Binder design against an Actinomycetota response regulator

The target is a response regulator from Actinomycetota.

Target sequence: MKVLICDDESDIRLLYRTAFEQHGADVVVTKNGDECVQVAADDQPDMVILDLMMPIRDGFSTLAELHGRWPSTIVYIVSAFASPENFMRSRALGAKACYDKIDFLGRIPTLIESGTAA

Starting binder sequence: SDEEHLREIERLLTKFEEPIQDVLRQALKEEGDPKLILRIVRKNERMLDAFYRRNGRTPKKPQ

Here is the predicted structure of the unmutated complex.
């Protein structure tokens, strides 16, 4: 399973990468939305973990492009300060689910085990 | 010292559920920098404690 992590915080990239790799995923990390789209085009990941609050290109724009160009790629939205409005907007743009960053770290083993990668 | 940092990391790790402990230990092994890992654990401990309070749980084995 190939996982792309798009988050501008280095400790988040480290923790998420470590968790996914422990469960056998191949992981690429990026730090902004433009890099995220470029790697998605090059690597065709099964799953994208996308931060809403990145510099340069916001997560909504990135999500819309990922879903529009590669609709079979699963995109999970994570945010430290998400609101119901932002989660509803993300779901409308094609996100599979939305999490607070705190919630997501503990869910990674379950997401892989449940076979939601696909 | 690195030894003191490692002891503090192990003490703090007991506050997390086992899957999270395993992630943090693997990160420590791969990075080889106890100060960095301790800083990450302490920064994220507050966020994880808030998660438990919001979900009506306490850590399984607090220090």
């Amino acid at each position: 399973m190939k996982v792309l992590i798009c988050d501008d915080e280095s400790d988040i990239r480290l923790l998420y990468r470590t968790a996914f790799e422990q469960h056998g995923a191949d992981v690429v990390v990026t730090k902004n939305g433009d890099e995220c789209v470029q790697v998605a085009a090059d690597d065709q990941p099964d799953m994208v973990i996308l931060d809403l609050m990145m510099p340069i290109r916001d997560g909504f724009s990135t999500l819309a492009e990922l879903h529009g160009r590669w609709p079979s790629t699963i995109v999970y939205i994570v945010s430290a300060f998400a609101s119901p409005e932002n989660f509803m907007r993300s779901r409308a743009l094609g996100a599979k689910a939305c999490y607070d960053k705190i919630d997501f770290l503990g869910r990674i083993p379950t997401l892989i085990e449940s076979g939601t990668a696909a | 010292s690195d030894e003191e940092h490692l002891r503090e990391i192990e003490r703090l790790l007991t506050k997390f559920e086992e899957p999270i402990q395993d992630v943090l230990r693997q990160a420590l092994k791969e990075e080889g920098d106890p100060k960095l890992i301790l800083r990450i654990v302490r920064k994220n401990e507050r966020m994880l404690d808030a998660f438990y309070r919001r979900n009506g749980r306490t850590p399984k084995k607090p220090q």

Every structure and outcome here is a computational prediction, and none comes from an assay.

The first variant swaps binder Pro19 to Lys in helix 2 and Phe51 to Ser in helix 3. Neither has assignable contacts, because the starting design cannot be placed reliably on the target. Under these swaps, the interface is predicted to weaken. The placement stays uncertain, so contacts offer no explanation, and the start remains the running best.

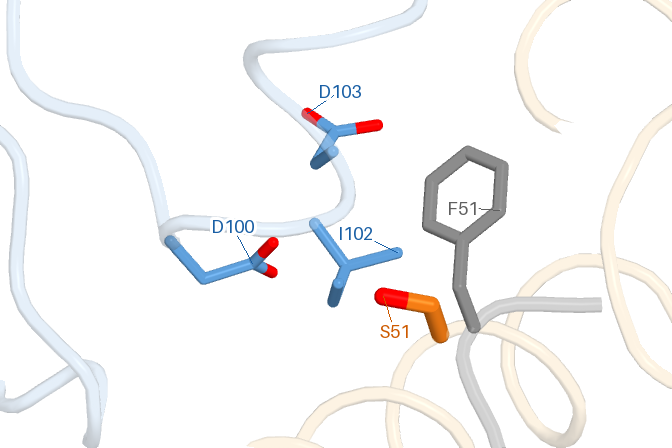
Binder Phe51 to Ser near target Asp100, Ile102 and Asp103, with the old side chain gray, the new one orange and target residues blue. Only one of the repeated predictions is pictured each time, with dashes for its possible hydrogen bonds; some don't hold up in repeat predictions, and the text doesn't count them.

Binder Ile40 to Leu changes a helix 3 residue whose partners are likewise unknown. Following this swap, the binder is expected to bind less tightly. Leucine moves the side chain's branch point while keeping its size, but without a settled binding mode the loss cannot be traced to that. Ile40 stays.

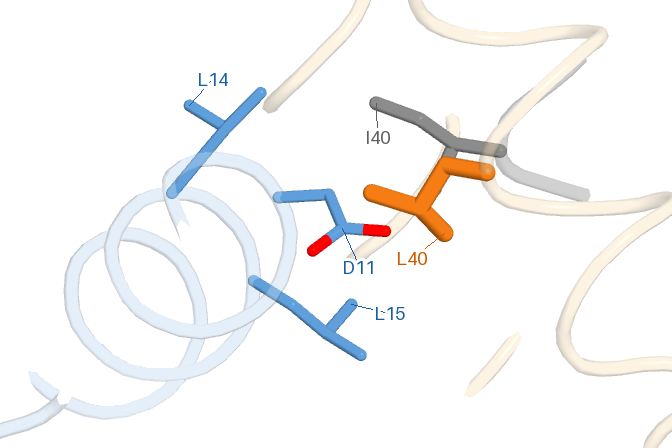
Binder Ile40 to Leu, with target Asp11, Leu14 and Leu15.

Binder Ile20 to Asn alters helix 2, again at a residue with no established contacts. Predicted binding worsens, and the swap is dropped. The complex remains unresolved, though trading a hydrophobic residue for a polar one that favors helices less could cost either packing or stability.

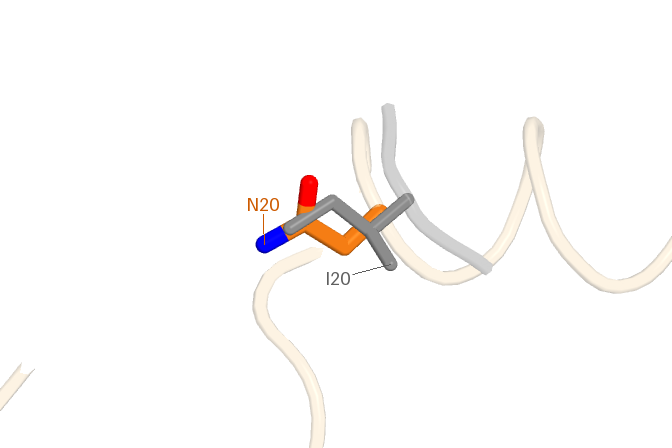
Binder Ile20 to Asn, with the old binder laid onto the new pose and no target residue close enough to draw.

The next variant pairs binder Leu24 to Tyr with Ile40 to Val, two positions still without known partners. Against the running best, the computed outcome is negative for binding. One side chain grows and the other shrinks, but no dependable arrangement emerges to show which matters. Neither is kept.

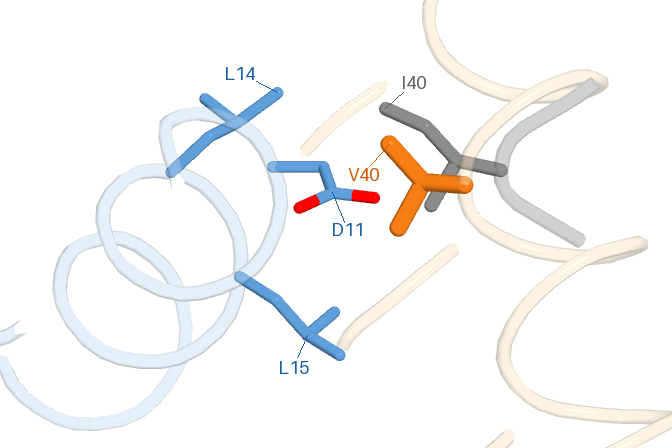
Binder Ile40 to Val, with target Asp11, Leu14 and Leu15.

Binder Met47 to Arg replaces a helix 3 residue that also has no defined contacts. The prediction flags a large affinity gain. The binder now takes a definite position, with Arg47 forming a salt bridge to target Glu9 and lying against target Ile102. Arginine probably suits this spot because its hydrocarbon stem can cover the isoleucine while its charged tip reaches the acid. This variant becomes the running best.

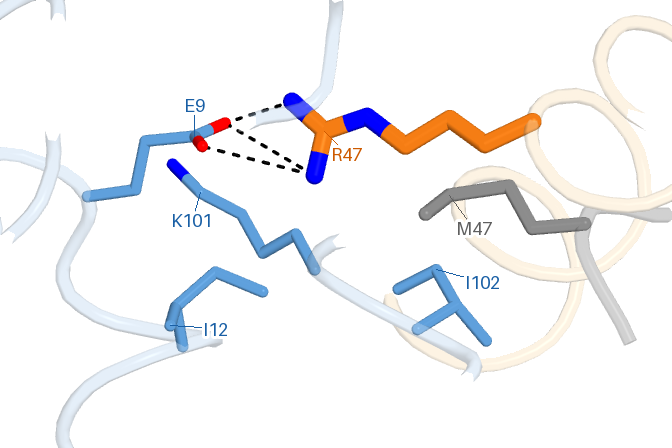
Binder Met47 to Arg, with target Glu9, Ile12, Lys101 and Ile102.

Binder Pro62 to His changes a loop residue near the C terminus that rests against target Arg107. The variant is predicted to keep about the same affinity. His62 makes no lasting contact with the target, which suggests that the proline's contact is worth little. The running best is unchanged.

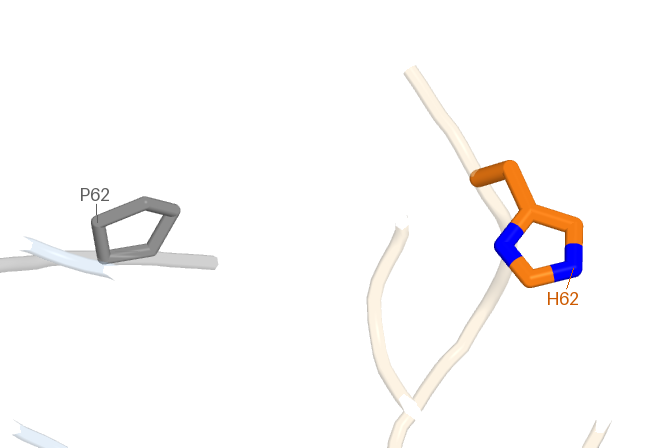
Binder Pro62 to His, with the old binder laid onto the new pose and no target residue within drawing range.

Binder Lys43 to Tyr replaces a helix 3 residue that forms salt bridges with target Glu9 and Asp11. Under this swap, the modelled interface becomes much weaker, and the binder loses its defined position. A neutral ring cannot supply the charge that pairs with both acids, so Lys43 is probably an anchor. It is retained.

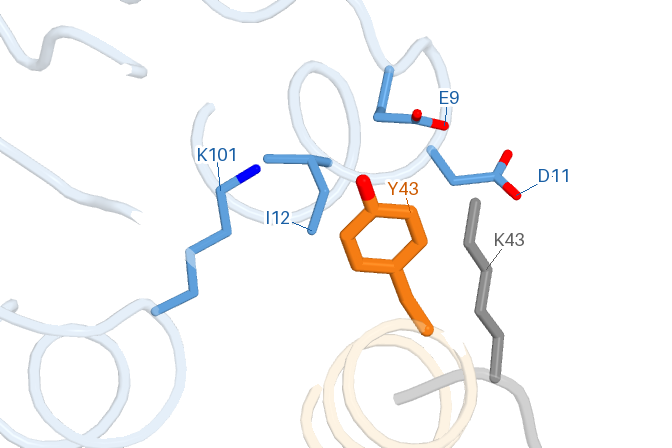
Binder Lys43 to Tyr, with target Glu9, Asp11, Ile12 and Lys101.

Binder Glu31 to Lys reverses a charge in helix 2, at a residue that leans on target Leu14. Following the swap, the binder is expected to bind far less tightly, with no reliable docking. A leucine contact does not explain such sensitivity to charge. The glutamate may matter for wider electrostatics or for the binder's own fold, and it stays.

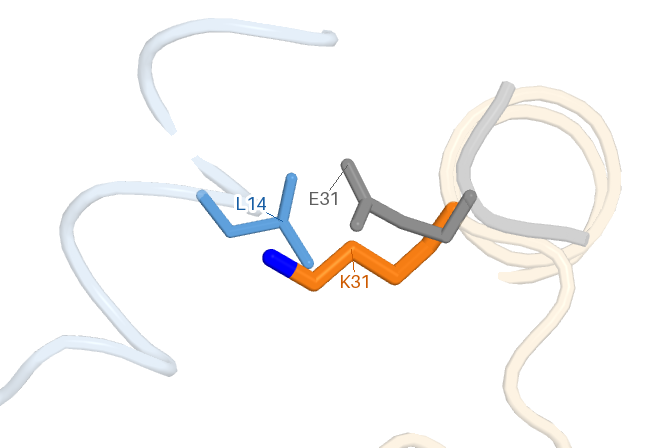
Binder Glu31 to Lys, with target Leu14.

Binder Glu30 to Gln comes together with Ile40 to Pro. Glu30 only grazes target Thr18, while Ile40 sits against target Asp11 and Leu15. Predicted binding worsens sharply, and the placement becomes uncertain. Proline is the likelier cause, since it disrupts helical hydrogen bonding at a contact position, but the pairing leaves that unproven. Both swaps are discarded.

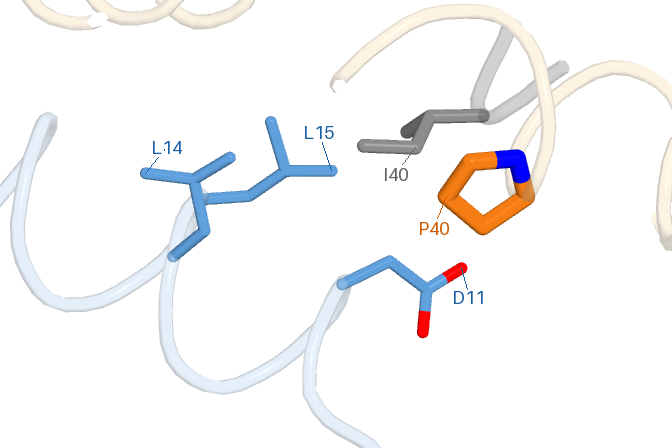
Binder Ile40 to Pro, with the variant laid onto the earlier design's pose beside target Asp11, Leu14 and Leu15.

Binder Pro62 to Gln returns to the loop residue that meets target Arg107. The computed outcome is roughly flat for binding against the running best. Like histidine, glutamine finds no stable partner, supporting the view that this position contributes little. Pro62 stays.

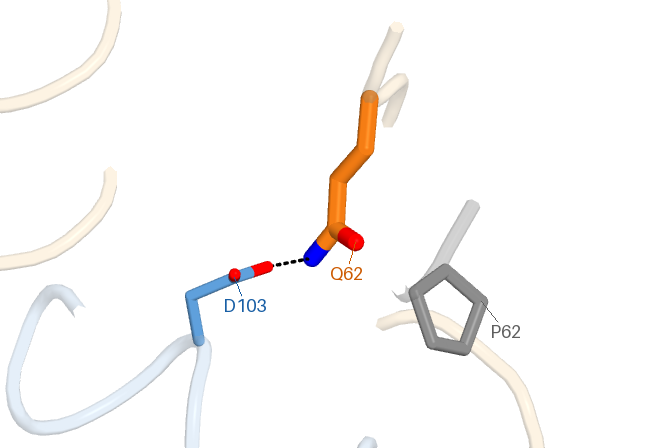
Binder Pro62 to Gln, with the old binder laid onto the new pose and target Asp103 drawn.

Binder Ile40 to Met changes the side chain lying against target Asp11 and Leu15. The prediction flags an affinity loss. Met40 keeps both contacts and also reaches target Leu14, so touching more of the target is not enough. With leucine also unfavorable earlier, the site may prefer the particular compact shape of isoleucine, which is kept.

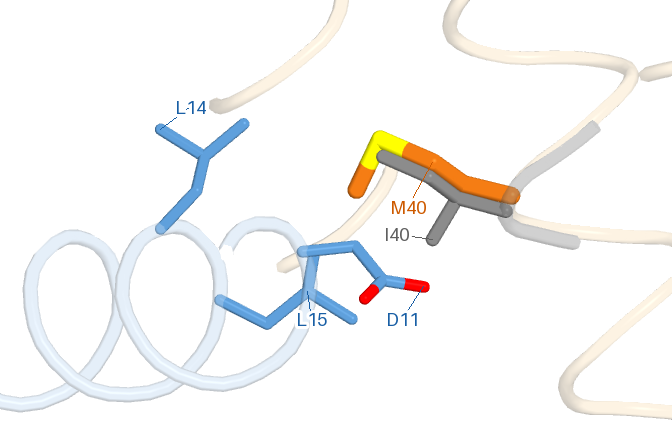
Binder Ile40 to Met, with target Asp11, Leu14 and Leu15.

Binder Arg54 to Val shortens a helix 3 residue that just brushes target Ala80. This variant is expected to keep about the same affinity. Val54 has no persistent target contact, and the arginine appears to add little at this stage. The running best keeps Arg54.

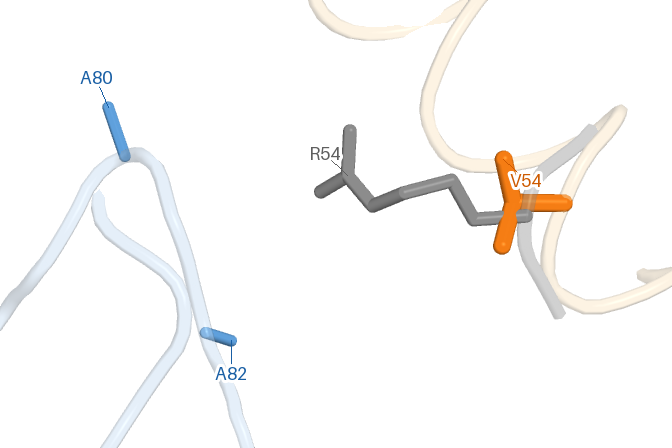
Binder Arg54 to Val, with target Ala80 and Ala82.

Binder Val23 to Glu is combined with Asn44 to Ser. Val23, in helix 2, nestles among target Leu15, Thr18, Ala19 and Leu105, and Asn44, in helix 3, touches target Ile102. Under these swaps, the interface is predicted to become much weaker, and no clear binding mode survives. Burying a carboxylate in a mostly hydrophobic patch is a plausible cause, though the shorter serine could also lose packing. Neither is carried forward.

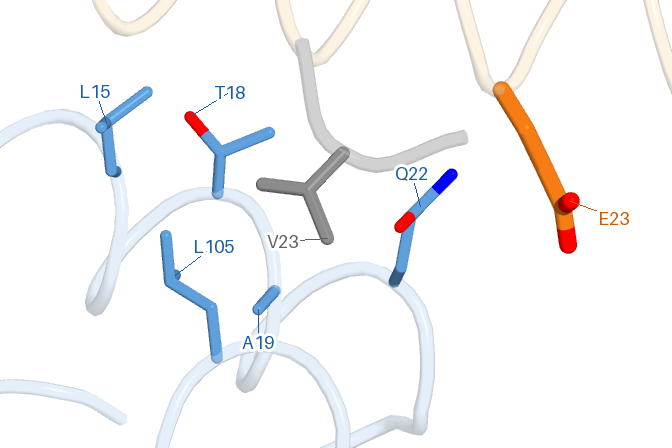
Binder Val23 to Glu, with the variant laid onto the earlier design's pose beside target Leu15, Thr18, Ala19, Gln22 and Leu105.

Binder Arg47 to Asp replaces the residue that pairs with target Glu9 and covers target Ile102. Following this swap, modelled binding is far less tight, and the complex loses its definition. Aspartate would face the glutamate with a like charge and is probably too short to cover the isoleucine. Arg47 stays.

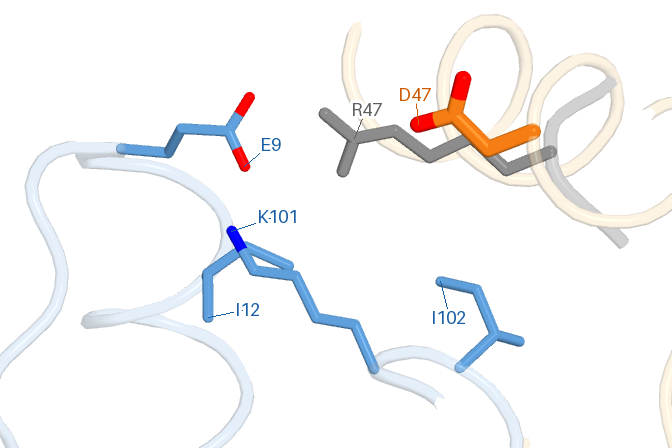
Binder Arg47 to Asp, with target Glu9, Ile12, Lys101 and Ile102.

Binder Leu24 to Tyr is tried again, now with Ala27 to Glu. In helix 2, Leu24 contacts target Leu15, and Ala27 lightly touches target Leu15 and Thr18. Predicted binding worsens greatly, leaving the binder without a dependable position. Both swaps add bulk and polarity near the same leucine and may crowd it. Tyr24 appears in two unfavorable variants, but never alone, so its share is unknown. The pair is dropped.

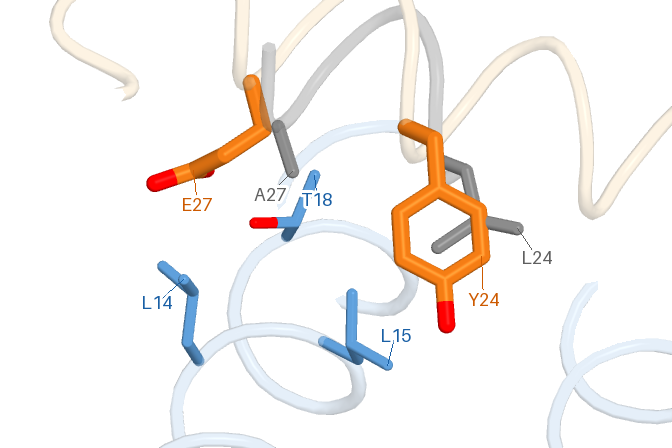
Binder Ala27 to Glu and Leu24 to Tyr, with the variant laid onto the earlier design's pose beside target Leu14, Leu15 and Thr18.

Binder Arg47 to Phe puts an aromatic ring in place of the side chain that engages target Glu9 and Ile102. Against the running best, the computed outcome is strongly negative, and the docking is again uncertain. Methionine, aspartate and phenylalanine all fall well short of arginine here, which suggests that hydrophobic bulk cannot replace a positive charge reaching target Glu9. Arg47 is retained.

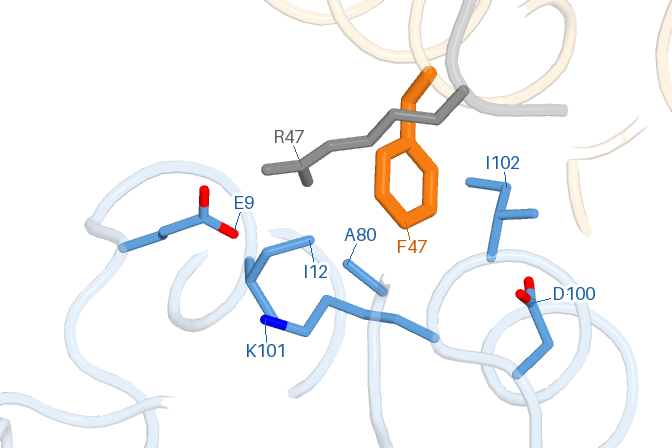
Binder Arg47 to Phe, with target Glu9, Ile12, Ala80, Asp100, Lys101 and Ile102.

Binder Asn44 to Met changes the polar residue that touches target Ile102. The prediction flags a large affinity gain. Met44 spans target Leu15 and Ile102, and binder Ile20 and Phe51 now also meet that isoleucine. A longer, nonpolar side chain probably fills the space between the two target residues and seats both helices better. The benefit comes despite binder Arg47 now lying close to the like-charged target Lys101. This variant becomes the running best.

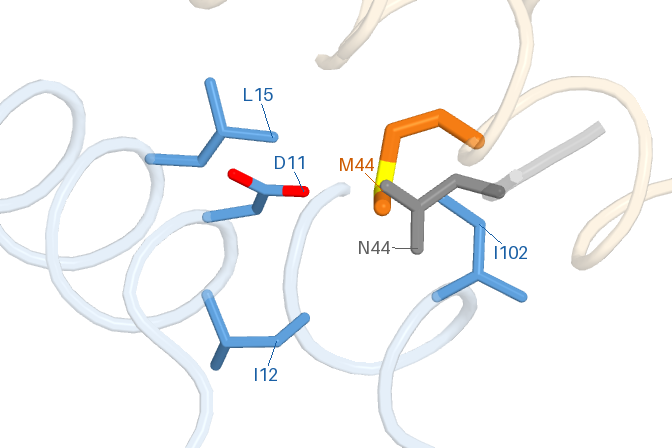
Binder Asn44 to Met, with target Asp11, Ile12, Leu15 and Ile102.

Binder Glu17 to Pro, in the loop before helix 2, comes with Asn55 to Gln in helix 3. Neither original residue holds a consistent target contact. The variant is predicted to gain affinity. The new residues make no consistent contact either, so direct interactions do not explain the gain. Proline might stiffen the loop and glutamine might stabilize the helix, but their effects cannot be separated. Both are carried forward.

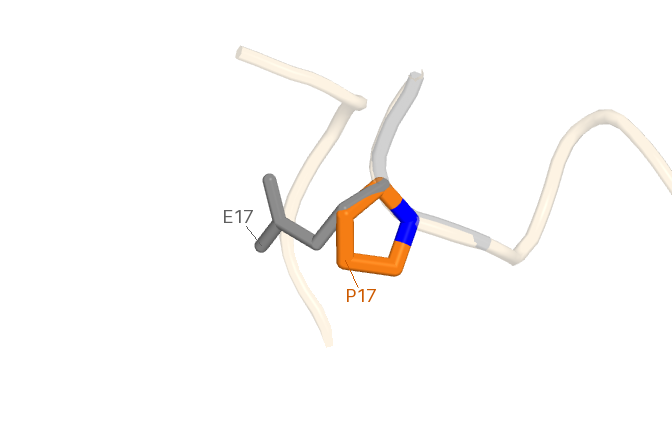
Binder Glu17 to Pro, with no target residue near enough to draw.

That variant is the overall best. It combines Met47 to Arg, Asn44 to Met, Glu17 to Pro and Asn55 to Gln, and it is predicted to bind far better than the start, with a confidently modelled interface.

Final binder sequence: SDEEHLREIERLLTKFPEPIQDVLRQALKEEGDPKLILRIVRKMERRLDAFYRRQGRTPKKPQ

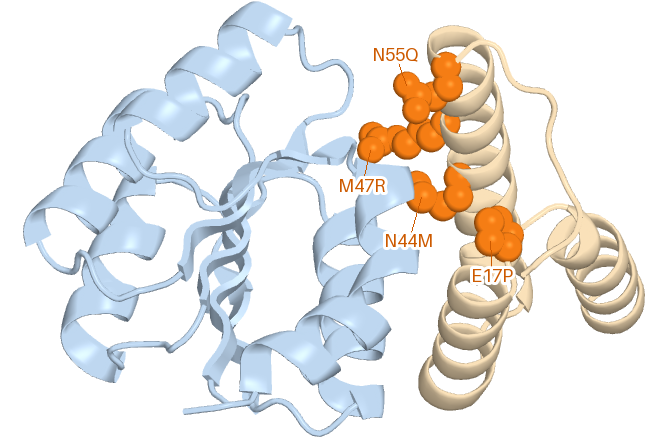
The whole final complex, with the target pale blue, the binder pale orange and side chains that differ from the start as orange spheres.

The predictions favor a binder that covers the target's hydrophobic patch around Leu15, Ile102 and Leu105 while pairing with its nearby acids. On the charged side, they favor long, positive side chains: binder Lys43 for target Glu9 and Asp11, and binder Arg47 for target Glu9. Binder Arg54 also bridges to target Asp100 in the final model, although it seemed dispensable before that contact formed.

On the hydrophobic side, they favor methionine at binder position 44, reaching target Ile12, Leu15 and Ile102, and isoleucine at position 40, against target Asp11 and Leu15. Binder Ile20, Val23, Leu24, Leu48 and Phe51 extend the nonpolar face, though the evidence for each is less direct. Binder Glu31 is worth keeping, as are Pro17 and Gln55 as a pair, while position 62 looks tolerant.

The predictions argue against losing the positive charge at binder position 43 or 47, reversing the charge at 31, or reshaping Ile40. More tentatively, because those swaps came in pairs, they disfavor proline within helix 3 and acidic or bulky polar side chains at binder positions 23, 24 and 27, facing target Leu15.